# Side-chain replacements in a minibinder against an Xcc1710-like protein

The starting design is a helical minibinder of 64 residues, modelled against an Xcc1710-like domain-containing protein from Pseudomonadota.

Target sequence: MKLHQTPRPTIPLITGFGDGYLQIGERRVTRSVLIGPGVLREDWGRSALAQLTSDDFADIVAMQVQILLLGTGPNQQFPHPSLLRTLIAAGIGVEVMDTLAAARTYNILVAEGRAVAAALLLPDAAP

Starting binder: GYEEYYENYGWASLSLKNQKHLLKIFDLIDAGGEEDIKEAIRIFNKLSPKAQKLVELIYKQYYQ

The predicted pose of the binder on its target:
């Protein structure tokens, strides 16, 4: 008899970092991506912070994470707070950094057992 | 390194309460009425220096 077991979702890990891509498990991801417990969405977001809207974050509330790591591309950019309105209302802490830093932080927080999602922009190079 | 990224971004050190205050400030600025701006300034003046600097950086980026 199993008295009490809580199912644990599969948590993707970022296994490699390169110019213009992330390796996530067996996948080489070259476009902006949303990852977290039971989630790997390669169709998430846009290529740049300025193109995101609050709708891009709507599904993150349902992931029930404590922290969202927002990777803003090769350099840190500051999002307008209205972009994060639904996350703030849901009590999800948002951490903003460049994408490589966010990817490394994500792995650390996952290893610590934290409930974390990462929304990682992989933007086009500037013309 | 890693700690340098957190220090430089400022946002990561803000409590959720301060993030709510930042959102309120910019909602008031966007509303743009005389009383809205007065309230935005009132909230701004009560923020920590780190939060005030972040408001200023966001304002410069999006409103100037």
């Amino acid at each position: 008899m199993k008295l009490h077991q809580t199912p644990r979702p599969t948590i993707p890990l970022i296994t490699g970092f390169g110019d213009g891509y992330l390796q996530i498990g067996e996948r080489r991801v070259t476009r902006s991506v949303l990852i977290g417990p039971g989630v790997l969405r390669e169709d998430w977001g846009r290529s740049a912070l300025a193109q995101l809207t609050s709708d891009d974050f709507a599904d993150i509330v349902a992931m029930q994470v404590q922290i969202l790591l927002l990777g803003t591309g090769p350099n840190q950019q500051f999002p307008h707070p209205s972009l994060l309105r639904t996350l703030i209302a849901a009590g999800i802490g948002v951490e903003v950094m460049d994408t490589l830093a966010a990817a490394r932080t994500y792995n650390i927080l996952v290893a610590e057992g934290r409930a974390v999602a990462a929304a990682l922009l992989l933007p086009d190079a500037a013309p | 390194g890693y700690e340098e990224y957190y220090e430089n971004y400022g946002w990561a050190s803000l409590s959720l309460k301060n993030q709510k205050h930042l959102l309120k400030i910019f909602d008031l600025i966007d509303a743009g009425g005389e009383e809205d701006i007065k309230e935005a300034i009132r909230i701004f003046n009560k923020l920590s220096p780190k939060a005030q600097k972040l408001v200023e950086l966001i304002y410069k980026q999006y409103y100037q």

The binder's first helix lies along the target, with Leu16, Gln19, Lys20 and Leu23 against target Ile88 and Asp27 salt-bridged to target Arg85. Its third helix sets Leu54, Leu57, Ile58, Tyr62 and Tyr63 against the target stretch from Phe78 to Pro81.

Every structure and binding outcome here comes from computation, not experiment. Each mutant is compared with the baseline, the best design up to that point.

## Mutant 1: K20V and L23F

Binder Lys20 rests on target Ile88, and Leu23 on target Pro81, Ser82, Arg85 and Ile88. The mutant underperforms badly in silico and is dropped. No reliable pose emerges. Phenylalanine may crowd the leucine's site, but the two replacements cannot be separated.

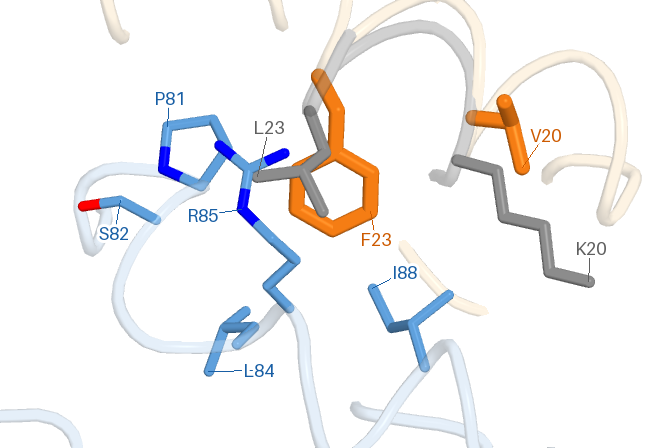
L23F and K20V near target Pro81, Arg85 and Ile88, with old side chains gray, new ones orange and target residues blue. The close-ups each come from a single predicted structure, whose polar contacts are dashed; a bond that most other predictions lack is treated as absent in the text.

## Mutant 2: Y2Q

Binder Tyr2 lies against target Thr105. Computed binding is essentially unchanged, so the baseline stays. Glutamine leans on target Arg104 instead, suggesting that the ring is dispensable here.

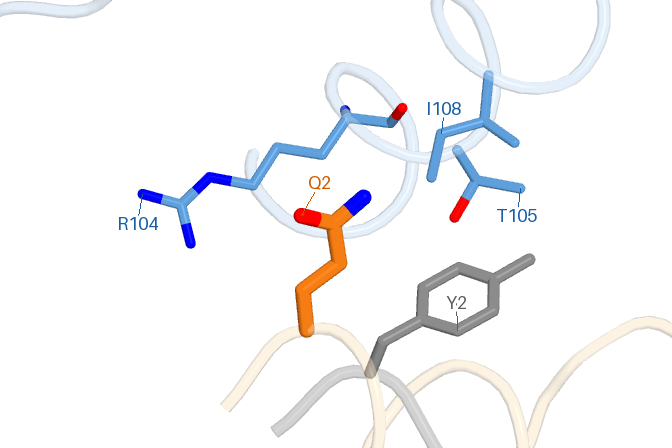
Y2Q with target Arg104, Thr105 and Ile108.

## Mutant 3: Y9H and Y62I

Binder Tyr9 grazes target Gln76 and Asp98. Tyr62 hydrogen-bonds to the backbone of target Phe78 and His80 and covers Pro79 and His80. The pair comes out behind in the prediction and is discarded.

His9 skims target Glu95, while Ile62 retains only contact with target His80, which binder Phe26 and Tyr63 stop packing against. Losing the Tyr62 hydroxyl is a plausible cost, though Y9H may contribute.

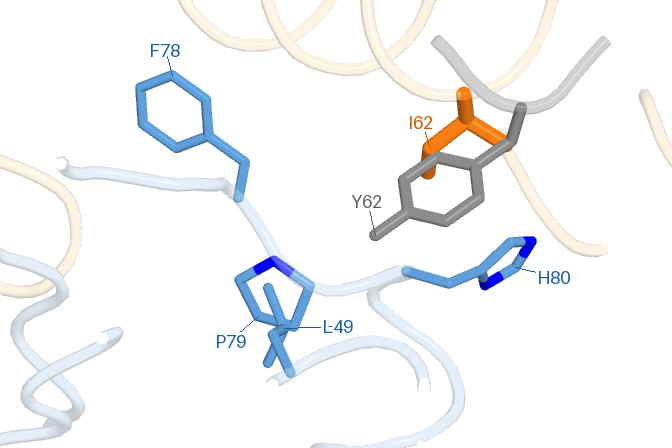
Y62I with target Phe78, Pro79 and His80.

## Mutant 4: W11K

Binder Trp11 sits on target Val96. The mutant outperforms the baseline in silico and takes its place. Lys11 finds no lasting partner, binder Tyr9 gains contact with target Glu95, and Tyr2 leaves target Thr105. These contacts do not clearly explain the gain.

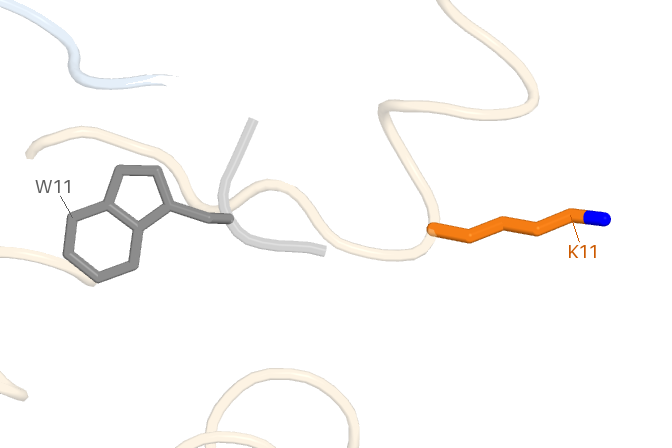
W11K, with the old binder overlaid on the new pose.

## Mutant 5: L23A

Binder Leu23 nestles among target Pro81, Arg85 and Ile88. Computed binding drops sharply, and leucine stays. Alanine only brushes Pro81, probably leaving a gap where the longer side chain covered nonpolar surface.

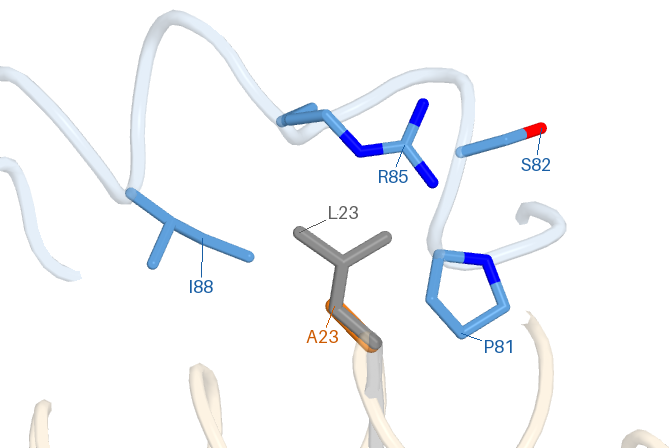
L23A with target Pro81, Ser82, Arg85 and Ile88.

## Mutant 6: L22M and Y62S

Binder Leu22 just reaches target Pro81, while Tyr62 holds the Phe78 to His80 loop through packing and backbone hydrogen bonds. The combination is predicted to be severely damaging and is set aside.

Met22 is as marginal as the leucine, and Ser62 hardly reaches target His80. Serine has a hydroxyl but lacks the reach to deliver it, making Y62S the likelier cause, though it is not isolated.

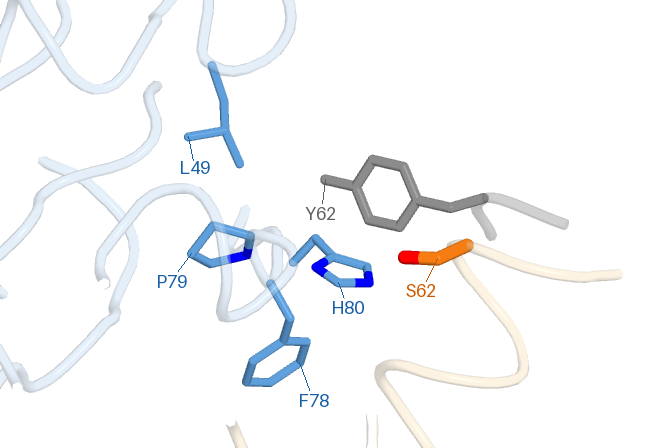
Y62S with target Phe78, Pro79 and His80.

## Mutant 7: D30L

Binder Asp30 makes glancing contact with target His80. The mutant underperforms in silico and is not kept. Leucine finds no steady partner, the pose shifts, and binder Tyr9 loses target Glu95. A nonpolar group seems to have little to bury at this edge.

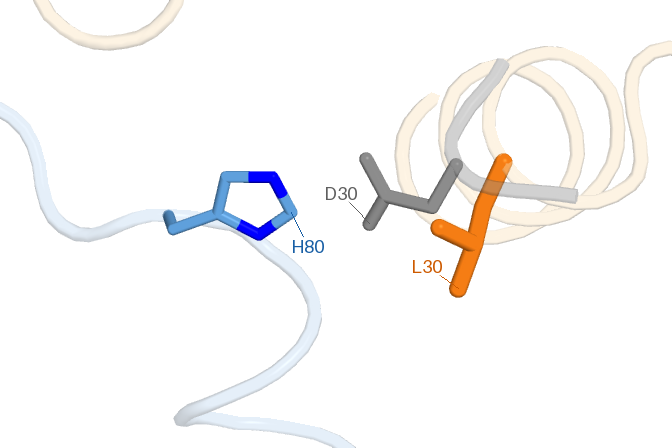
D30L with target His80.

## Mutant 8: S15F

Binder Ser15 has no consistent contact with the target. Computed binding goes up, and S15F joins W11K in the baseline.

The ring settles among target Phe78, Pro79, Leu84 and Val96, apparently filling a hydrophobic pocket that serine left vacant. Binder Leu16 also moves from target Ile88 and Gly91 onto the strand from Gly93 to Glu95.

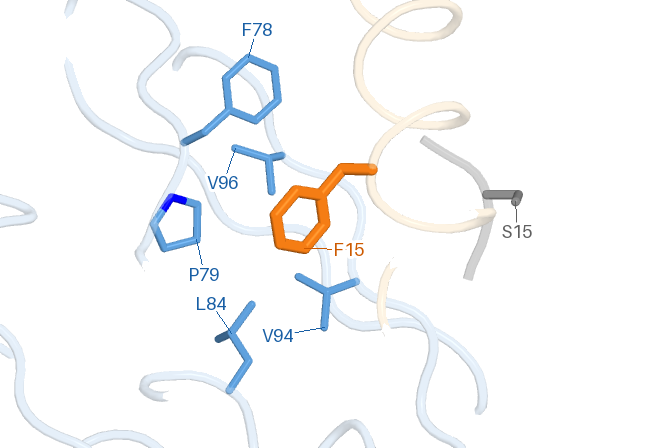
S15F with target Phe78, Pro79, Leu84, Val94 and Val96, the old binder overlaid on the new pose.

## Mutant 9: K11W

Binder Lys11 now lies against target Gln76. Restoring tryptophan is predicted to be tolerated but no better, so lysine remains. The indole meets target Phe78 rather than Val96, its original partner. Its earlier disadvantage may have depended on the arrangement before Phe15 arrived.

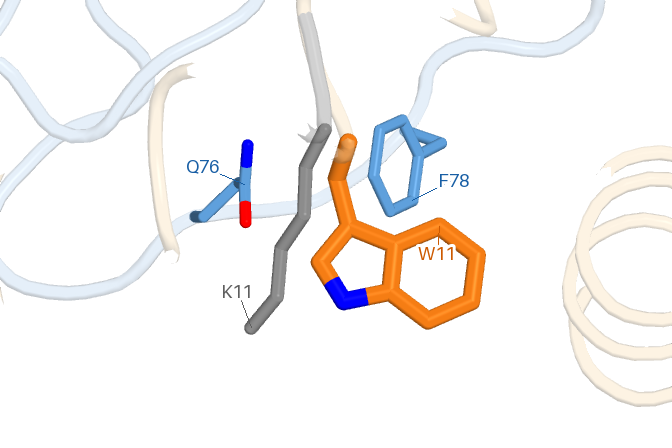
K11W with target Gln76 and Phe78.

## Mutant 10: N8E

Binder Asn8 hydrogen-bonds to target Asp98 and contacts Ala101. The prediction comes out about level, and the baseline holds. Glutamate forms a salt bridge with target Arg114 instead, perhaps an even trade of polar contacts.

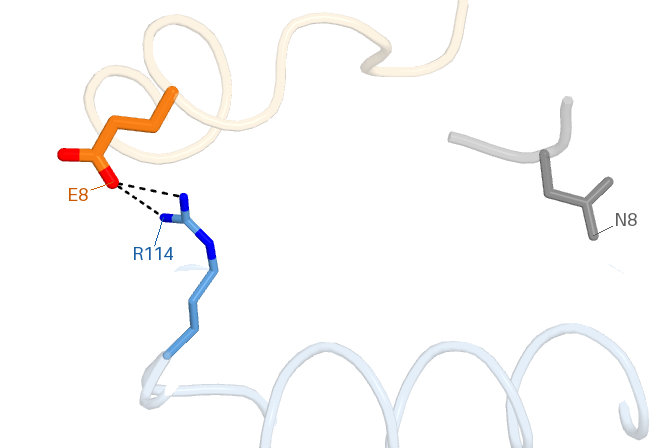
N8E with target Arg114, the old binder overlaid on the new pose.

## Mutant 11: Y62A

Binder Tyr62 covers target Pro79 and His80 and hydrogen-bonds to the loop's backbone. Computed binding goes down, and tyrosine is retained.

Alanine still touches His80, but the hydrogen bonds vanish and the pose shifts, bringing binder Glu4 and Tyr5 to target Gln66 and Ile67. This lone replacement supports an anchoring role for the tyrosine, consistent with mutants 3 and 6.

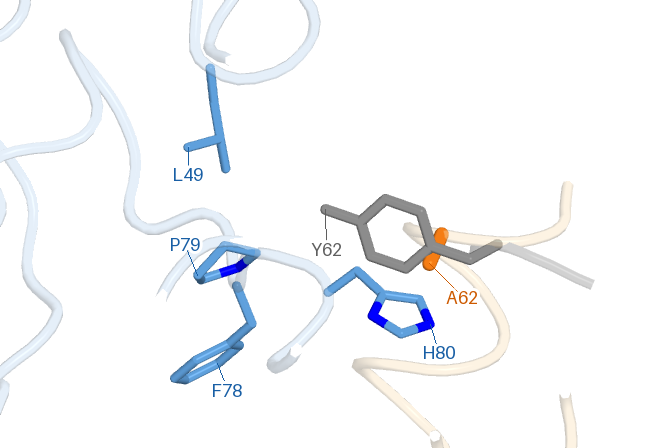
Y62A with target Phe78, Pro79 and His80.

## Mutant 12: K11F and L23F

Binder Lys11 contacts target Gln76, and Leu23 fits among target Pro81, Ser82, Arg85 and Ile88. The mutant comes out far behind in the prediction and is dropped. As in mutant 1, the pose cannot be trusted. Since position 11 accepts tryptophan, suspicion falls on the shared L23F, although it is never tested alone.

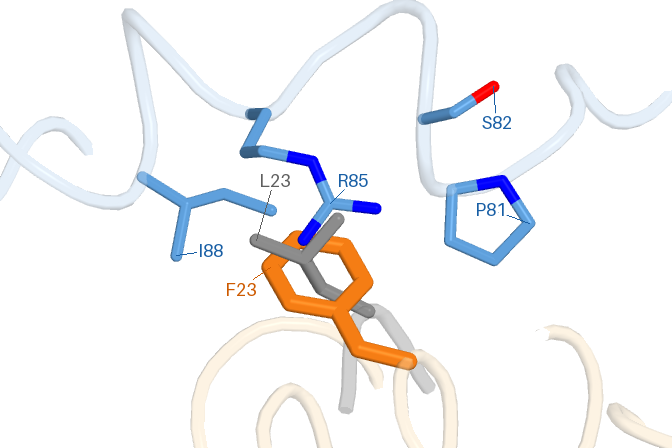
L23F with target Pro81, Ser82, Arg85 and Ile88.

## Mutant 13: E4A

Binder Glu4 sits near the like-charged target Asp98. Computed binding holds steady, and the replacement is not adopted. Alanine makes no lasting contact, so any repulsion it relieves is probably weak.

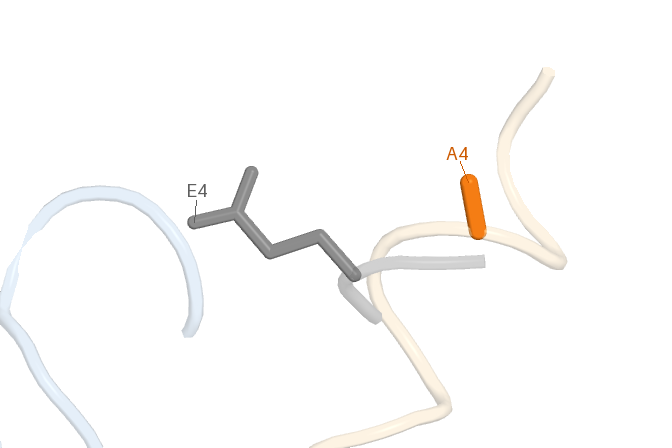
E4A, with the old binder overlaid on the new pose.

## Mutant 14: F15M and Q61F

Binder Phe15 occupies the pocket of target Phe78, Pro79, Leu84 and Val96, while Gln61 grazes Phe78. The pair underperforms by a wide margin in silico and is discarded.

Methionine stays in the pocket but misses Leu84, and Phe61 gains no stable partner. A flexible chain may fill the pocket less well than a ring, but either replacement could be responsible.

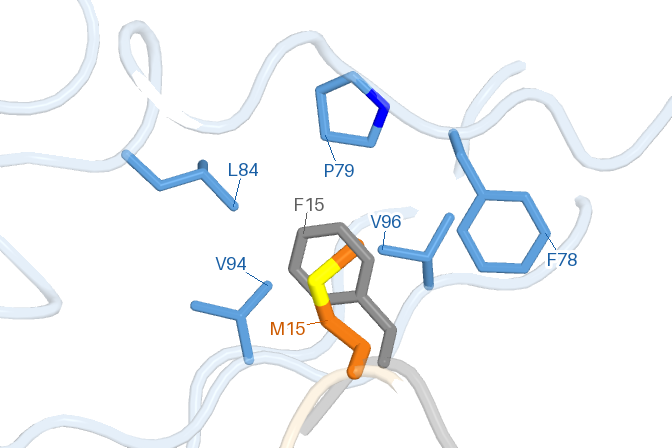
F15M with target Phe78, Pro79, Leu84, Val94 and Val96.

## Mutant 15: K11T

Binder Lys11 leans on target Gln76. Threonine is predicted to be neutral, leaving the baseline as it is. It scarcely reaches Gln76, which suggests that this side-chain contact matters little.

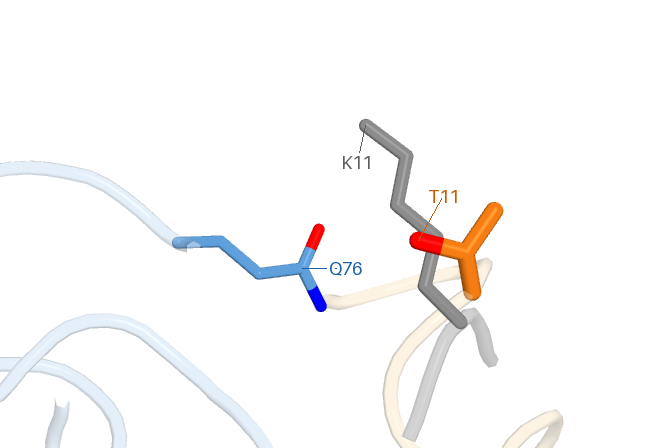
K11T with target Gln76.

## Mutant 16: L54W

Binder Leu54 rests on target Phe78. The replacement is predicted to be damaging and is left out. Tryptophan reaches both target Gln76 and Phe78, but binder Phe15 loses Phe78 and Pro79 and moves toward Val94. The larger ring may disturb the neighbouring pocket.

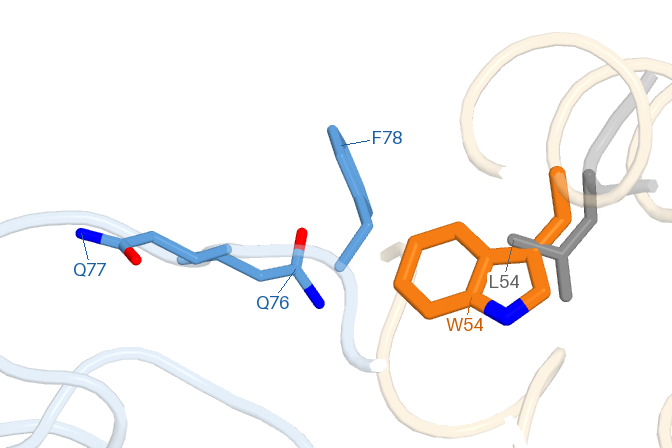
L54W with target Gln76, Gln77 and Phe78.

## Mutant 17: A12Y and L16K

Binder Ala12 touches target Glu95 and Met97, and Leu16 lies along target Gly93, Val94 and Glu95. The mutant comes out ahead in the prediction and becomes the baseline.

Tyr12 covers target Met97 and Ala101. Lys16 preserves the leucine's packing and adds a salt bridge to Glu95. Their backbones hydrogen-bond to those of target Val96 and Val94, respectively, and binder Phe15 extends its contacts to Pro81 and Val94. A closer fit along the strand probably helps, though neither replacement can be credited alone.

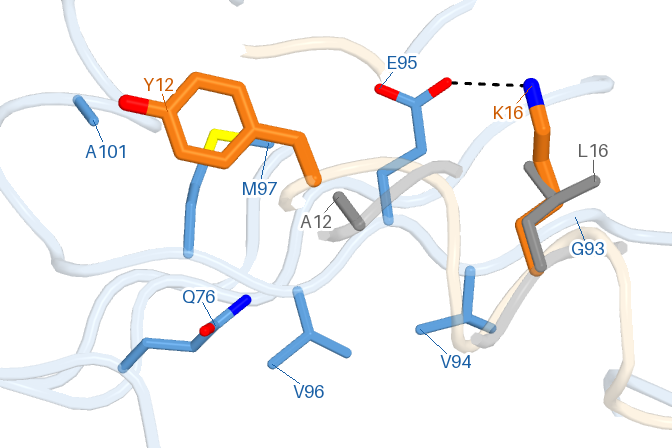
L16K and A12Y with target Val94, Glu95, Val96, Met97 and Ala101.

## Mutant 18: Q19N and D27E

Binder Gln19 lies on target Ile88 and hydrogen-bonds to the backbone of Ile92 and Val94. Asp27 pairs with target Arg85. Computed binding falls steeply, and both original residues stay.

Glu27 keeps the salt bridge, but the shorter Asn19 loses the bond to Ile92. Binder Tyr2, Glu4 and Tyr5 also lose contacts with target Ile108, Arg104 and Glu95. Reduced reach at position 19 is a plausible cause, though D27E cannot be excluded.

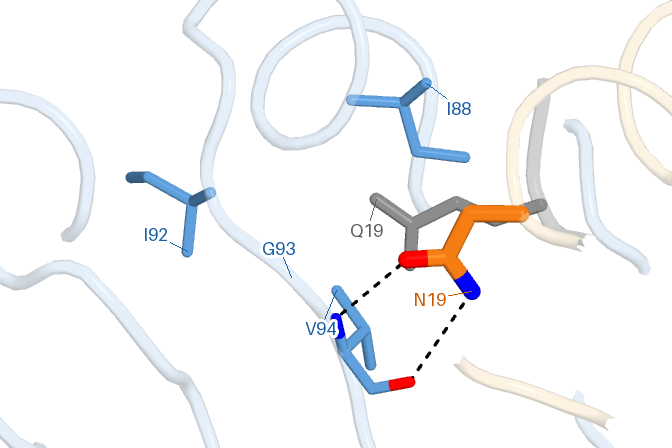
Q19N with target Ile88, Ile92, Gly93 and Val94.

## The final design and what the target favors

The best design is mutant 17, carrying W11K, A12Y, S15F and L16K. It far outperforms the starting binder in silico, with a confidently predicted interface.

Final binder: GYEEYYENYGKYSLFKKNQKHLLKIFDLIDAGGEEDIKEAIRIFNKLSPKAQKLVELIYKQYYQ

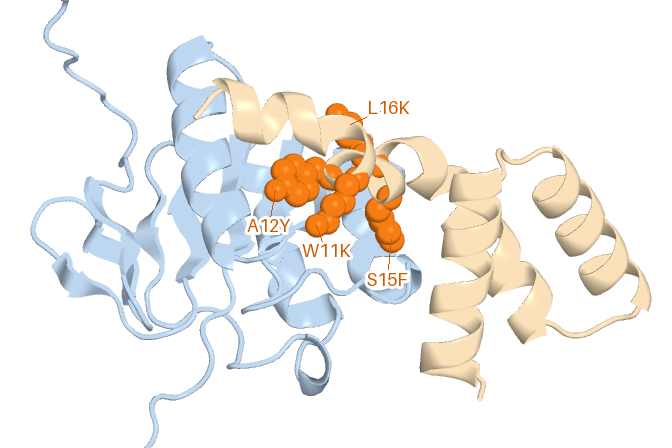
The final complex, with the target pale blue, the binder pale orange and side chains that differ from the start as orange spheres.

The predictions favor a hydrophobic core: phenylalanine at binder position 15, in the pocket around target Phe78, Leu84 and Val96, and leucine at 23, between target Pro81 and Ile88. They also favor polar groups long enough to reach exposed target backbone, clearly Tyr62 at the Phe78 to His80 loop and probably Gln19 at Ile92 and Val94. Along the target strand, binder Tyr12 and Lys16 are favored as a pair, combining nonpolar cover with a positive charge beside target Glu95.

Binder positions 2, 4, 8 and 11 appear more forgiving in the backgrounds tested. The predictions argue against shrinking Leu23, removing the Tyr62 ring, enlarging Leu54 to tryptophan or putting leucine at position 30 and, less directly, against phenylalanine at 23.